Mutations in a nanobody against ribosomal protein uL29

The target was the bacterial large ribosomal subunit protein uL29: MKEIKDLNLKELKKLNDLDEKALKAELSTSAKNLYVLSMKKEVGELKQTHLIKALRRYIAQVKTVANSKGLNIG

The binder began as this nanobody, numbered sequentially along its chain: QVQLQESGGGLVQAGGSLRLSCAASGSLLSDDILGWYRQAPGKLRELVAAIITPDNLLYADSVKGRFTISRDNAKNTVYLQMNSLKAEDTAVYYCNALRELRDGYHVYWGQGTQVTVSS

Modelled complex:
């Protein structure tokens, strides 16, 4: 039942406006969601496996934005 | 390929404490997400605790304040300190690691260690 919009992912424009603390929070929240969904997939409880791919892509985006600002958020 | 081996399980009285260890045969990477799950007979395997990032630890509501997950990189080991144990904590405890590889995320599980809490 869950869709990509339920992940509350921010657009690139909004990510570029975030400071170091906010980018760390995005990474932390997304990593938590990725872990929970990945574990649900392991036990056969996740039907929408494309959410994992979307989170993986988003985490990479957050890290790229941080790097462009000279930040090391993890 | 990472092999995980749990230890430290056993029989303990309610209110007691136990420390589980999970040794990795290969090096744990800083980006690995490490966790503990448990499974009681006839129930689904459930999350207990996870280290999402060094600054973001996740706990099941049923264990908050009683259990602590930690990681010792020098010993390549993950720990679960379990205090104030209750009968409902009786289960086989499994550690896991979530690792990003080129083709996606992969999960590695240990074999499990039995924890039995007597009332």
């Amino acid at each position: 039942m869950k869709e990509i919009k339920d992940l509350n992912l921010k657009e690139l424009k909004k990510l570029n406006d975030l400071d170091e603390k906010a980018l760390k929070a995005e990474l932390s929240t997304s990593a938590k969601n990725l872990y929970v969904l990945s574990m649900k997939k392991e036990v056969g409880e996740l039907k929408q496996t494309h959410l994992i791919k979307a989170l993986r892509r988003y985490i990479a985006q957050v890290k790229t934005v941080a790097n462009s600002k000279g930040l090391n958020i993890g | 390929q990472v092999q995980l081996q749990e230890s430290g399980g056993g029989l303990v009285q309610a209110g007691g404490s136990l420390r589980l260890s999970c040794a990795a045969s290969g090096s744990l990477l800083s980006d690995d997400i490490l966790g503990w799950y448990r499974q009681a007979p006839g129930k689904l395997r459930e999350l207990v605790a996870a280290i999402i990032t060094p600054d973001n630890l996740l706990y099941a509501d049923s264990v908050k304040g009683r259990f602590t997950i930690s990681r010792d990189n020098a010993k390549n080991t993950v720990y679960l300190q379990m205090n104030s144990l209750k009968a409902e904590d009786t289960a086989v405890y499994y550690c896991n690691a979530l690792r990003e590889l080129r083709d996606g995320y992969h999960v590695y599980w240990g074999q499990g260690t039995q924890v039995t809490v007597s009332s």

All structures and effects on binding were computed, not measured.

The first variant, L58V in CDR2, came out behind in the prediction. The binder's Leu58 had rested against target Lys32, whose long hydrocarbon stem a shorter valine might reach less easily. The variant could not be placed reliably on the target, and the starting design remained the parent sequence.

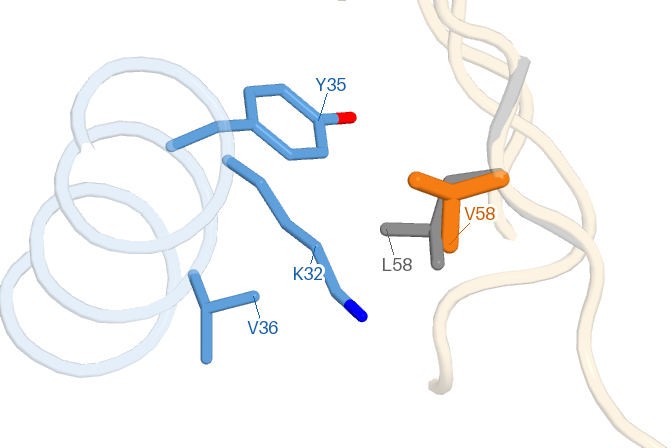
L58V is overlaid on the parent's pose near target Lys32, Tyr35 and Val36, with the old side chain gray, the new one orange and target residues blue. Here and below, any dashes link polar atoms that lie close in one sampled model; a bond that most other predictions lack is treated as absent in the text.

With G104W in CDR3, the modelled interaction got weaker. The binder's Gly104 had only grazed target Arg56. No dependable arrangement emerged for the tryptophan, but its bulk may have crowded the loop.

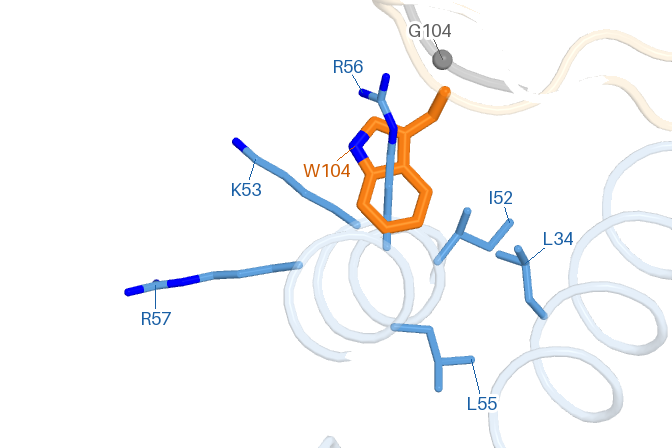
G104W is overlaid on the parent's pose near target Leu34, Ile52 and Arg56.

G104E, at the same site, had a negative predicted effect. Glutamate could in principle pair with target Arg56, yet its placement was uncertain. Losses with two such different side chains suggested that the loop relied on glycine's small size or flexibility.

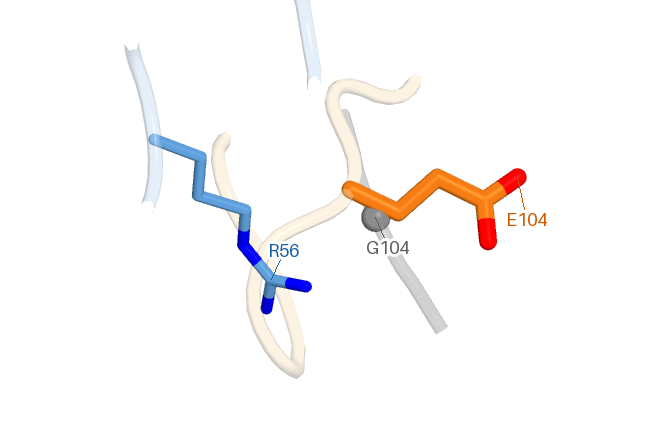
G104E is superimposed on the parent's pose beside target Arg56.

A50G in CDR2 made the nanobody less likely to bind, by the model. The methyl group of its Ala50 had lain against target Tyr35. The new geometry was unresolved, though removing that group plausibly left a gap beside the ring.

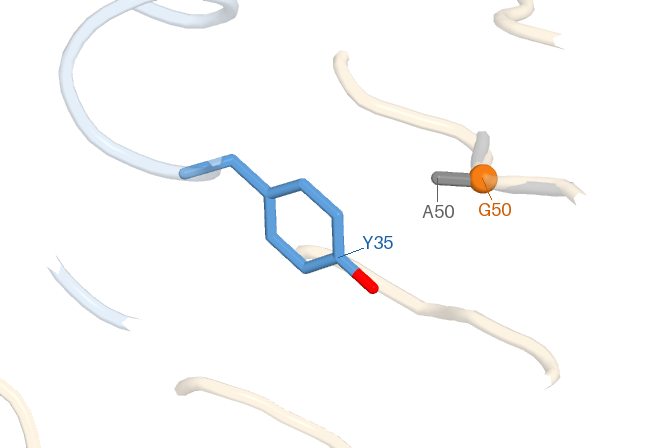
A50G is shown in the parent's pose with target Tyr35.

Combining A50W in CDR2 with G104D in CDR3 put the design far behind in the prediction. Small binder residues beside target Tyr35 and Arg56 had both been enlarged, and no trustworthy complex resulted. Crowding was possible at either site, so the loss could not be apportioned.

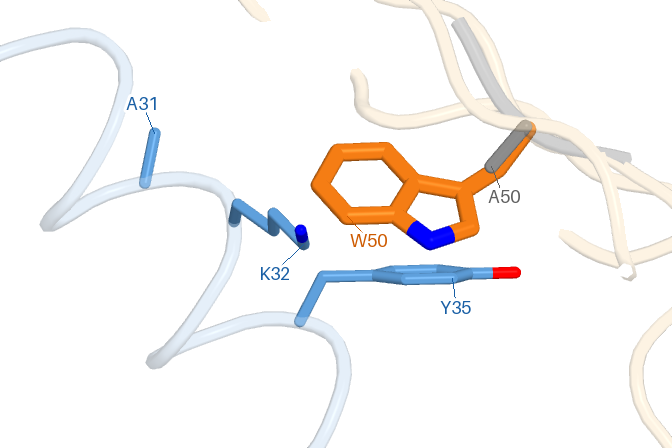
A50W is overlaid on the parent's pose near target Ala31, Lys32 and Tyr35.

For L58F in CDR2 with D103E in CDR3, the predicted effect was negative. A rigid ring replaced the leucine against target Lys32, and an acidic side chain at the edge of target Arg56 grew longer. Neither could be located with confidence, and either might have been responsible.

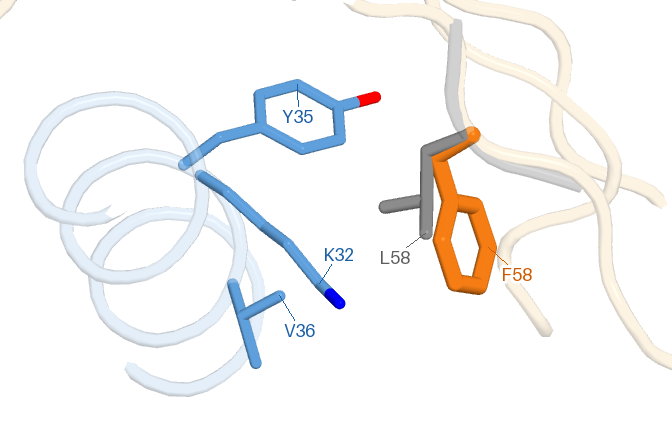
L58F is shown in the parent's pose with target Lys32, Tyr35 and Val36.

G35L in CDR1 made the modelled interaction much weaker. The binder's Gly35 had made only glancing contact with the target's Tyr35. The variant's placement was unclear, but the absence of a side chain here had probably left room for the target's ring.

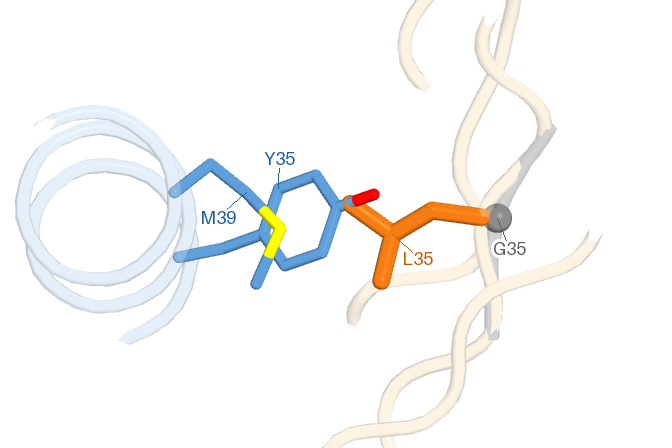
G35L is superimposed on the parent's pose near target Tyr35 and Met39.

V107I in CDR3 came out ahead in the prediction. The binder's valine had lain against target Met39 and Glu42; isoleucine kept both contacts and also reached Ser38. Its extra carbon apparently filled space along the helix while preserving valine's branched shape. This variant became the parent sequence.

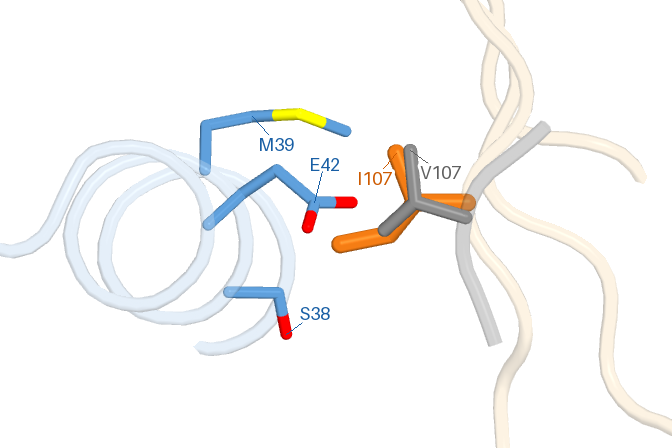
V107I is shown with target Ser38, Met39 and Glu42.

With L34Q in CDR1, the nanobody was more likely to bind, by the model. Its Leu34 had merely brushed target Tyr35, and glutamine made no lasting contact, so the contacts did not explain the gain. The mutation was carried forward.

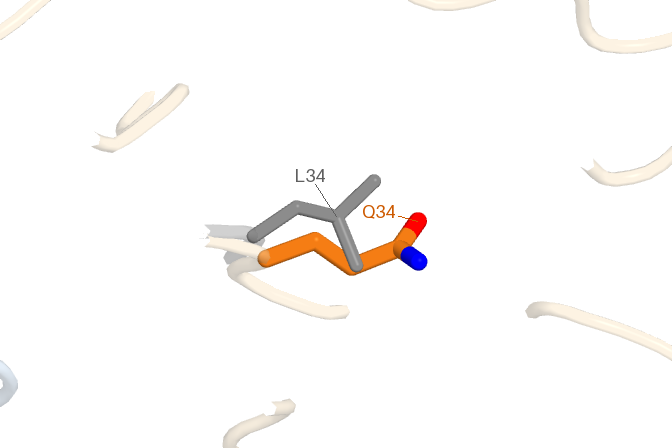
L34Q is shown with no target residue close enough to draw.

Pairing L58V in CDR2 with L98Y in CDR3 weakened the modelled interaction. The binder's Val58 still met target Lys32. Its Leu98 had contacted target Leu34 and Tyr35, whereas Tyr98 lay against Tyr35, Ser38 and Met39 and hydrogen-bonded to Ser38. Other polar contacts appeared, including one from binder Tyr37 to target Tyr35, but binder Asn96 lost its hydrogen bond and packing with that ring. The rearrangement may have been costly, although L58V had already been unfavorable alone.

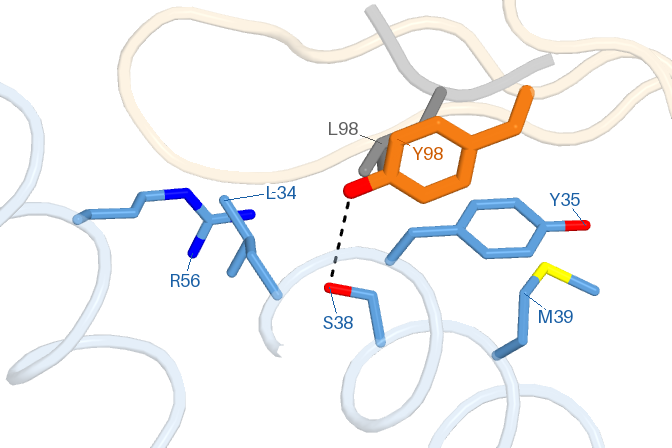
L98Y is shown among target Leu34, Tyr35, Ser38 and Met39.

N56Y in CDR2 together with E100L in CDR3 had a positive predicted effect. Binder residue 56 traded a hydrogen bond to target Ser28 for packing against Ser28 and Lys32. Glu100 had no stable partner in the parent, while Leu100 lay against target Arg56 and Ile59. Elsewhere, binder Asp31 gained a salt bridge to target Lys63, the Gly104 backbone hydrogen-bonded to target Arg56, and binder Tyr105 shifted from target Leu34 and Arg56 to Ser38. Broader nonpolar contact may have helped, and both mutations entered the parent sequence.

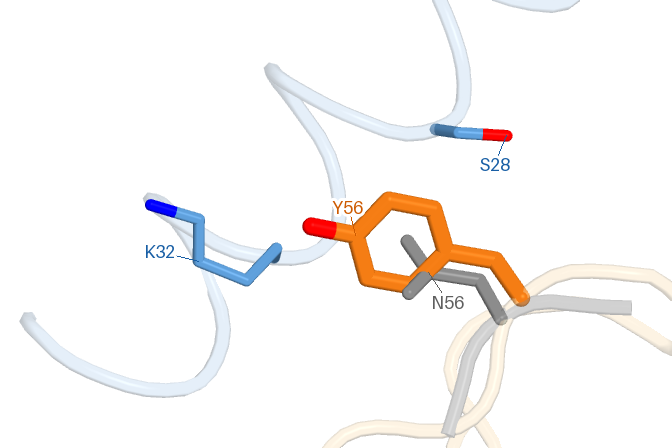
N56Y is shown beside target Ser28 and Lys32.

The variant with Q34L in CDR1 and D103G in CDR3 fell behind in the prediction. These positions stayed at the fringes of target Tyr35 and Arg56, respectively. Binder Asp55 gained a salt bridge to target Lys24, while binder Asn96 lost contact with target Met39. The result agreed with the earlier preference for Gln34, but D103G could also have contributed.

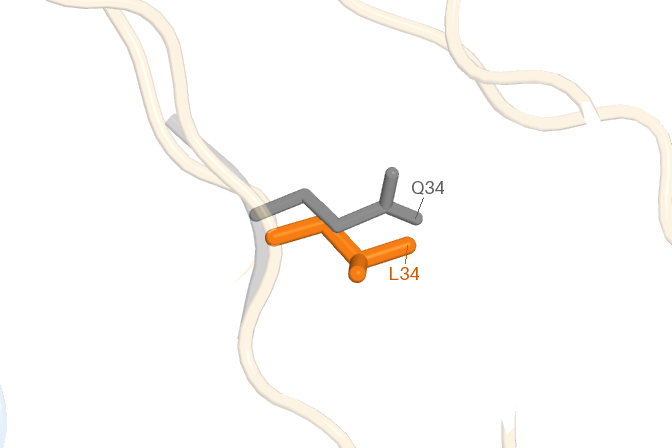
Q34L is shown with no target residue within drawing distance.

A50L in CDR2 left the nanobody much less likely to bind, by the model. Alanine had fitted against target Tyr35, whereas leucine gave no reliable complex. Together with the glycine and tryptophan variants, this suggested a space suited to about one methyl group.

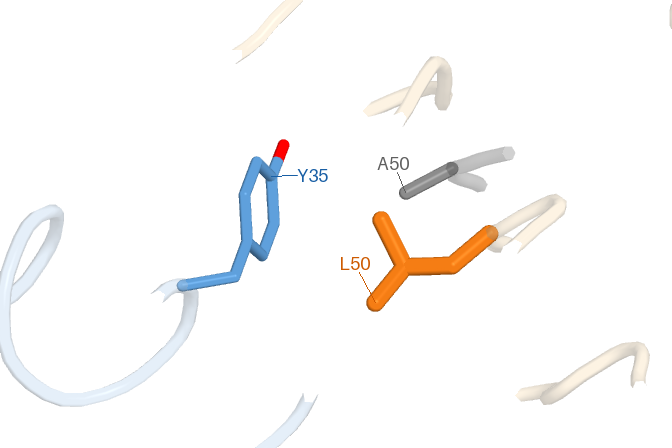
A50L is overlaid on the parent's pose beside target Tyr35.

With D103L and H106K, both in CDR3, the modelled interaction got stronger. Binder residue 103 lost its marginal contact with target Arg56, and residue 106 had no steady partner before or after. The backbone of binder Leu101, however, gained a hydrogen bond to Arg56. The pair may have acted indirectly through loop shape, and both were retained in the parent sequence.

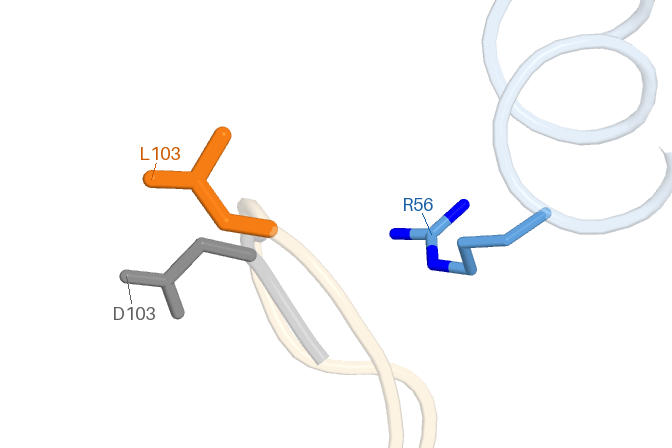
D103L is shown near target Arg56.

For G104A in CDR3, the predicted effect was negative. The backbone hydrogen bonds from binder residues 104 and 101 to target Arg56 disappeared. A new one from binder Leu103 and added packing by Leu100 apparently did not compensate. Even a methyl group seemed to disturb a conformation that glycine allowed.

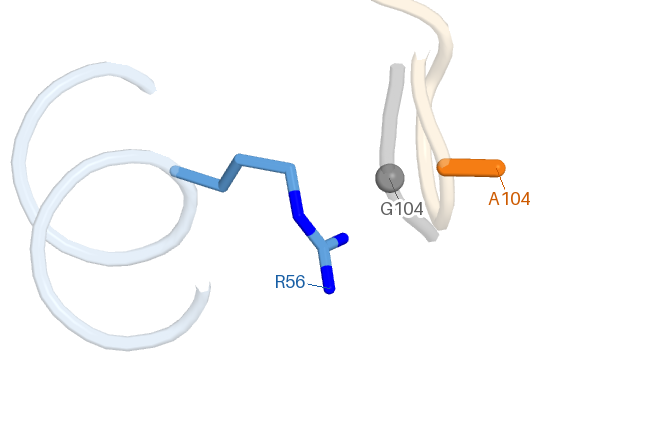
G104A is shown next to target Arg56.

T53N in CDR2 came out far behind in the prediction. The binder's threonine had scarcely reached target Ser28, and asparagine formed a hydrogen bond to it, so the contacts did not account for the loss. The branched threonine may have supported the loop's shape.

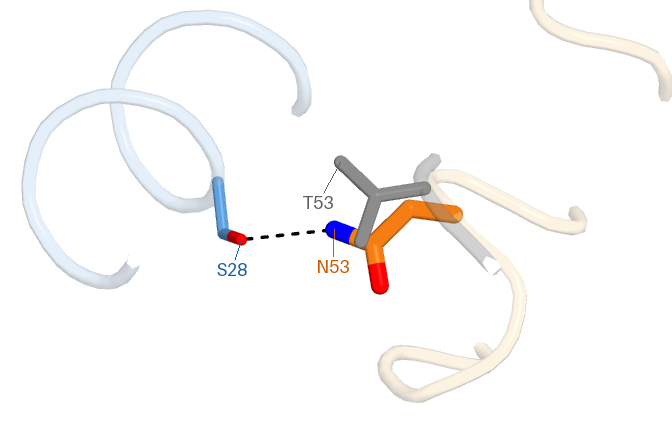
T53N is shown with target Ser28.

The reversion Y56N in CDR2 made the modelled interaction weaker. Tyrosine's packing against target Ser28 gave way to a hydrogen bond, and binder Thr53 came to rest against the same serine. This isolated one mutation of the earlier pair and suggested that a broad ring served this site better than a small polar group.

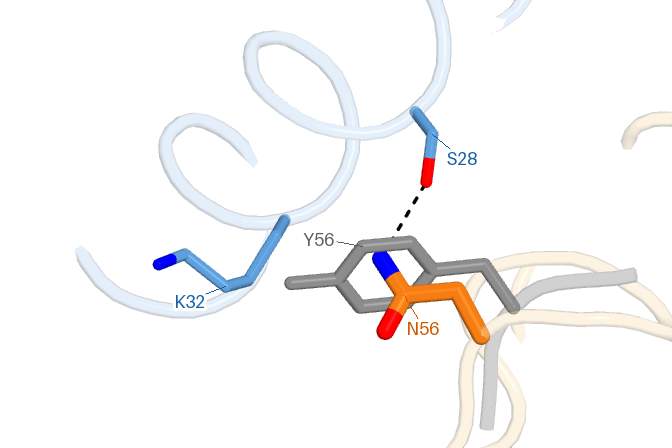
Y56N is shown beside target Ser28 and Lys32.

The best design carried L34Q, N56Y, E100L, D103L, H106K and V107I. It came out far ahead of the start in the prediction, with a confidently modelled interface.

Its sequence was: QVQLQESGGGLVQAGGSLRLSCAASGSLLSDDIQGWYRQAPGKLRELVAAIITPDYLLYADSVKGRFTISRDNAKNTVYLQMNSLKAEDTAVYYCNALRLLRLGYKIYWGQGTQVTVSS

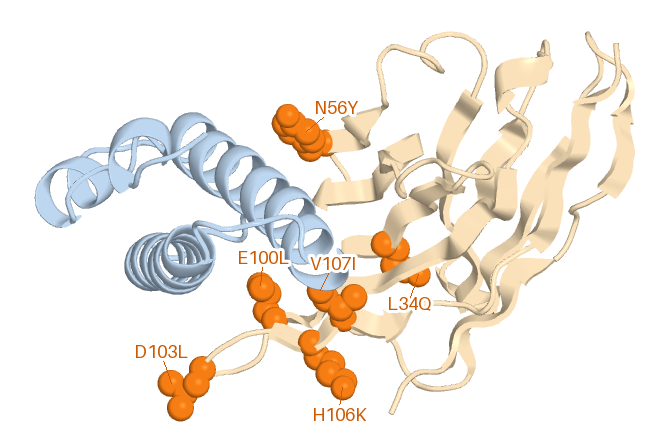
The whole final complex is shown with the target pale blue, the binder pale orange and the side chains that differ from the start as orange spheres.

The predictions favored a binder that closely surrounded target Tyr35, using nonpolar Ile33, Ala50, Ile52 and Leu98, aromatic Tyr37 and a hydrogen bond from Asn96. Along the same helix, they favored a ring at binder position 56 against target Ser28, leucine at 58 against Lys32, and isoleucine at 107 across Ser38, Met39 and Glu42, with binder Trp109 also covering Met39. Target Arg56 was held by the binder's Leu100 and the backbones of Leu101 and Gly104, while the binder's acidic Asp31 paired with target Lys63. Binder Gln34 and the combination of Leu103 and Lys106 were preferred without steady contacts of their own.

The changes to avoid, by these predictions, were adding side chains at binder Gly35 or Gly104, making Ala50 larger or smaller, shortening Leu58, and placing asparagine at 53 or 56, even though it offered a hydrogen bond to the target.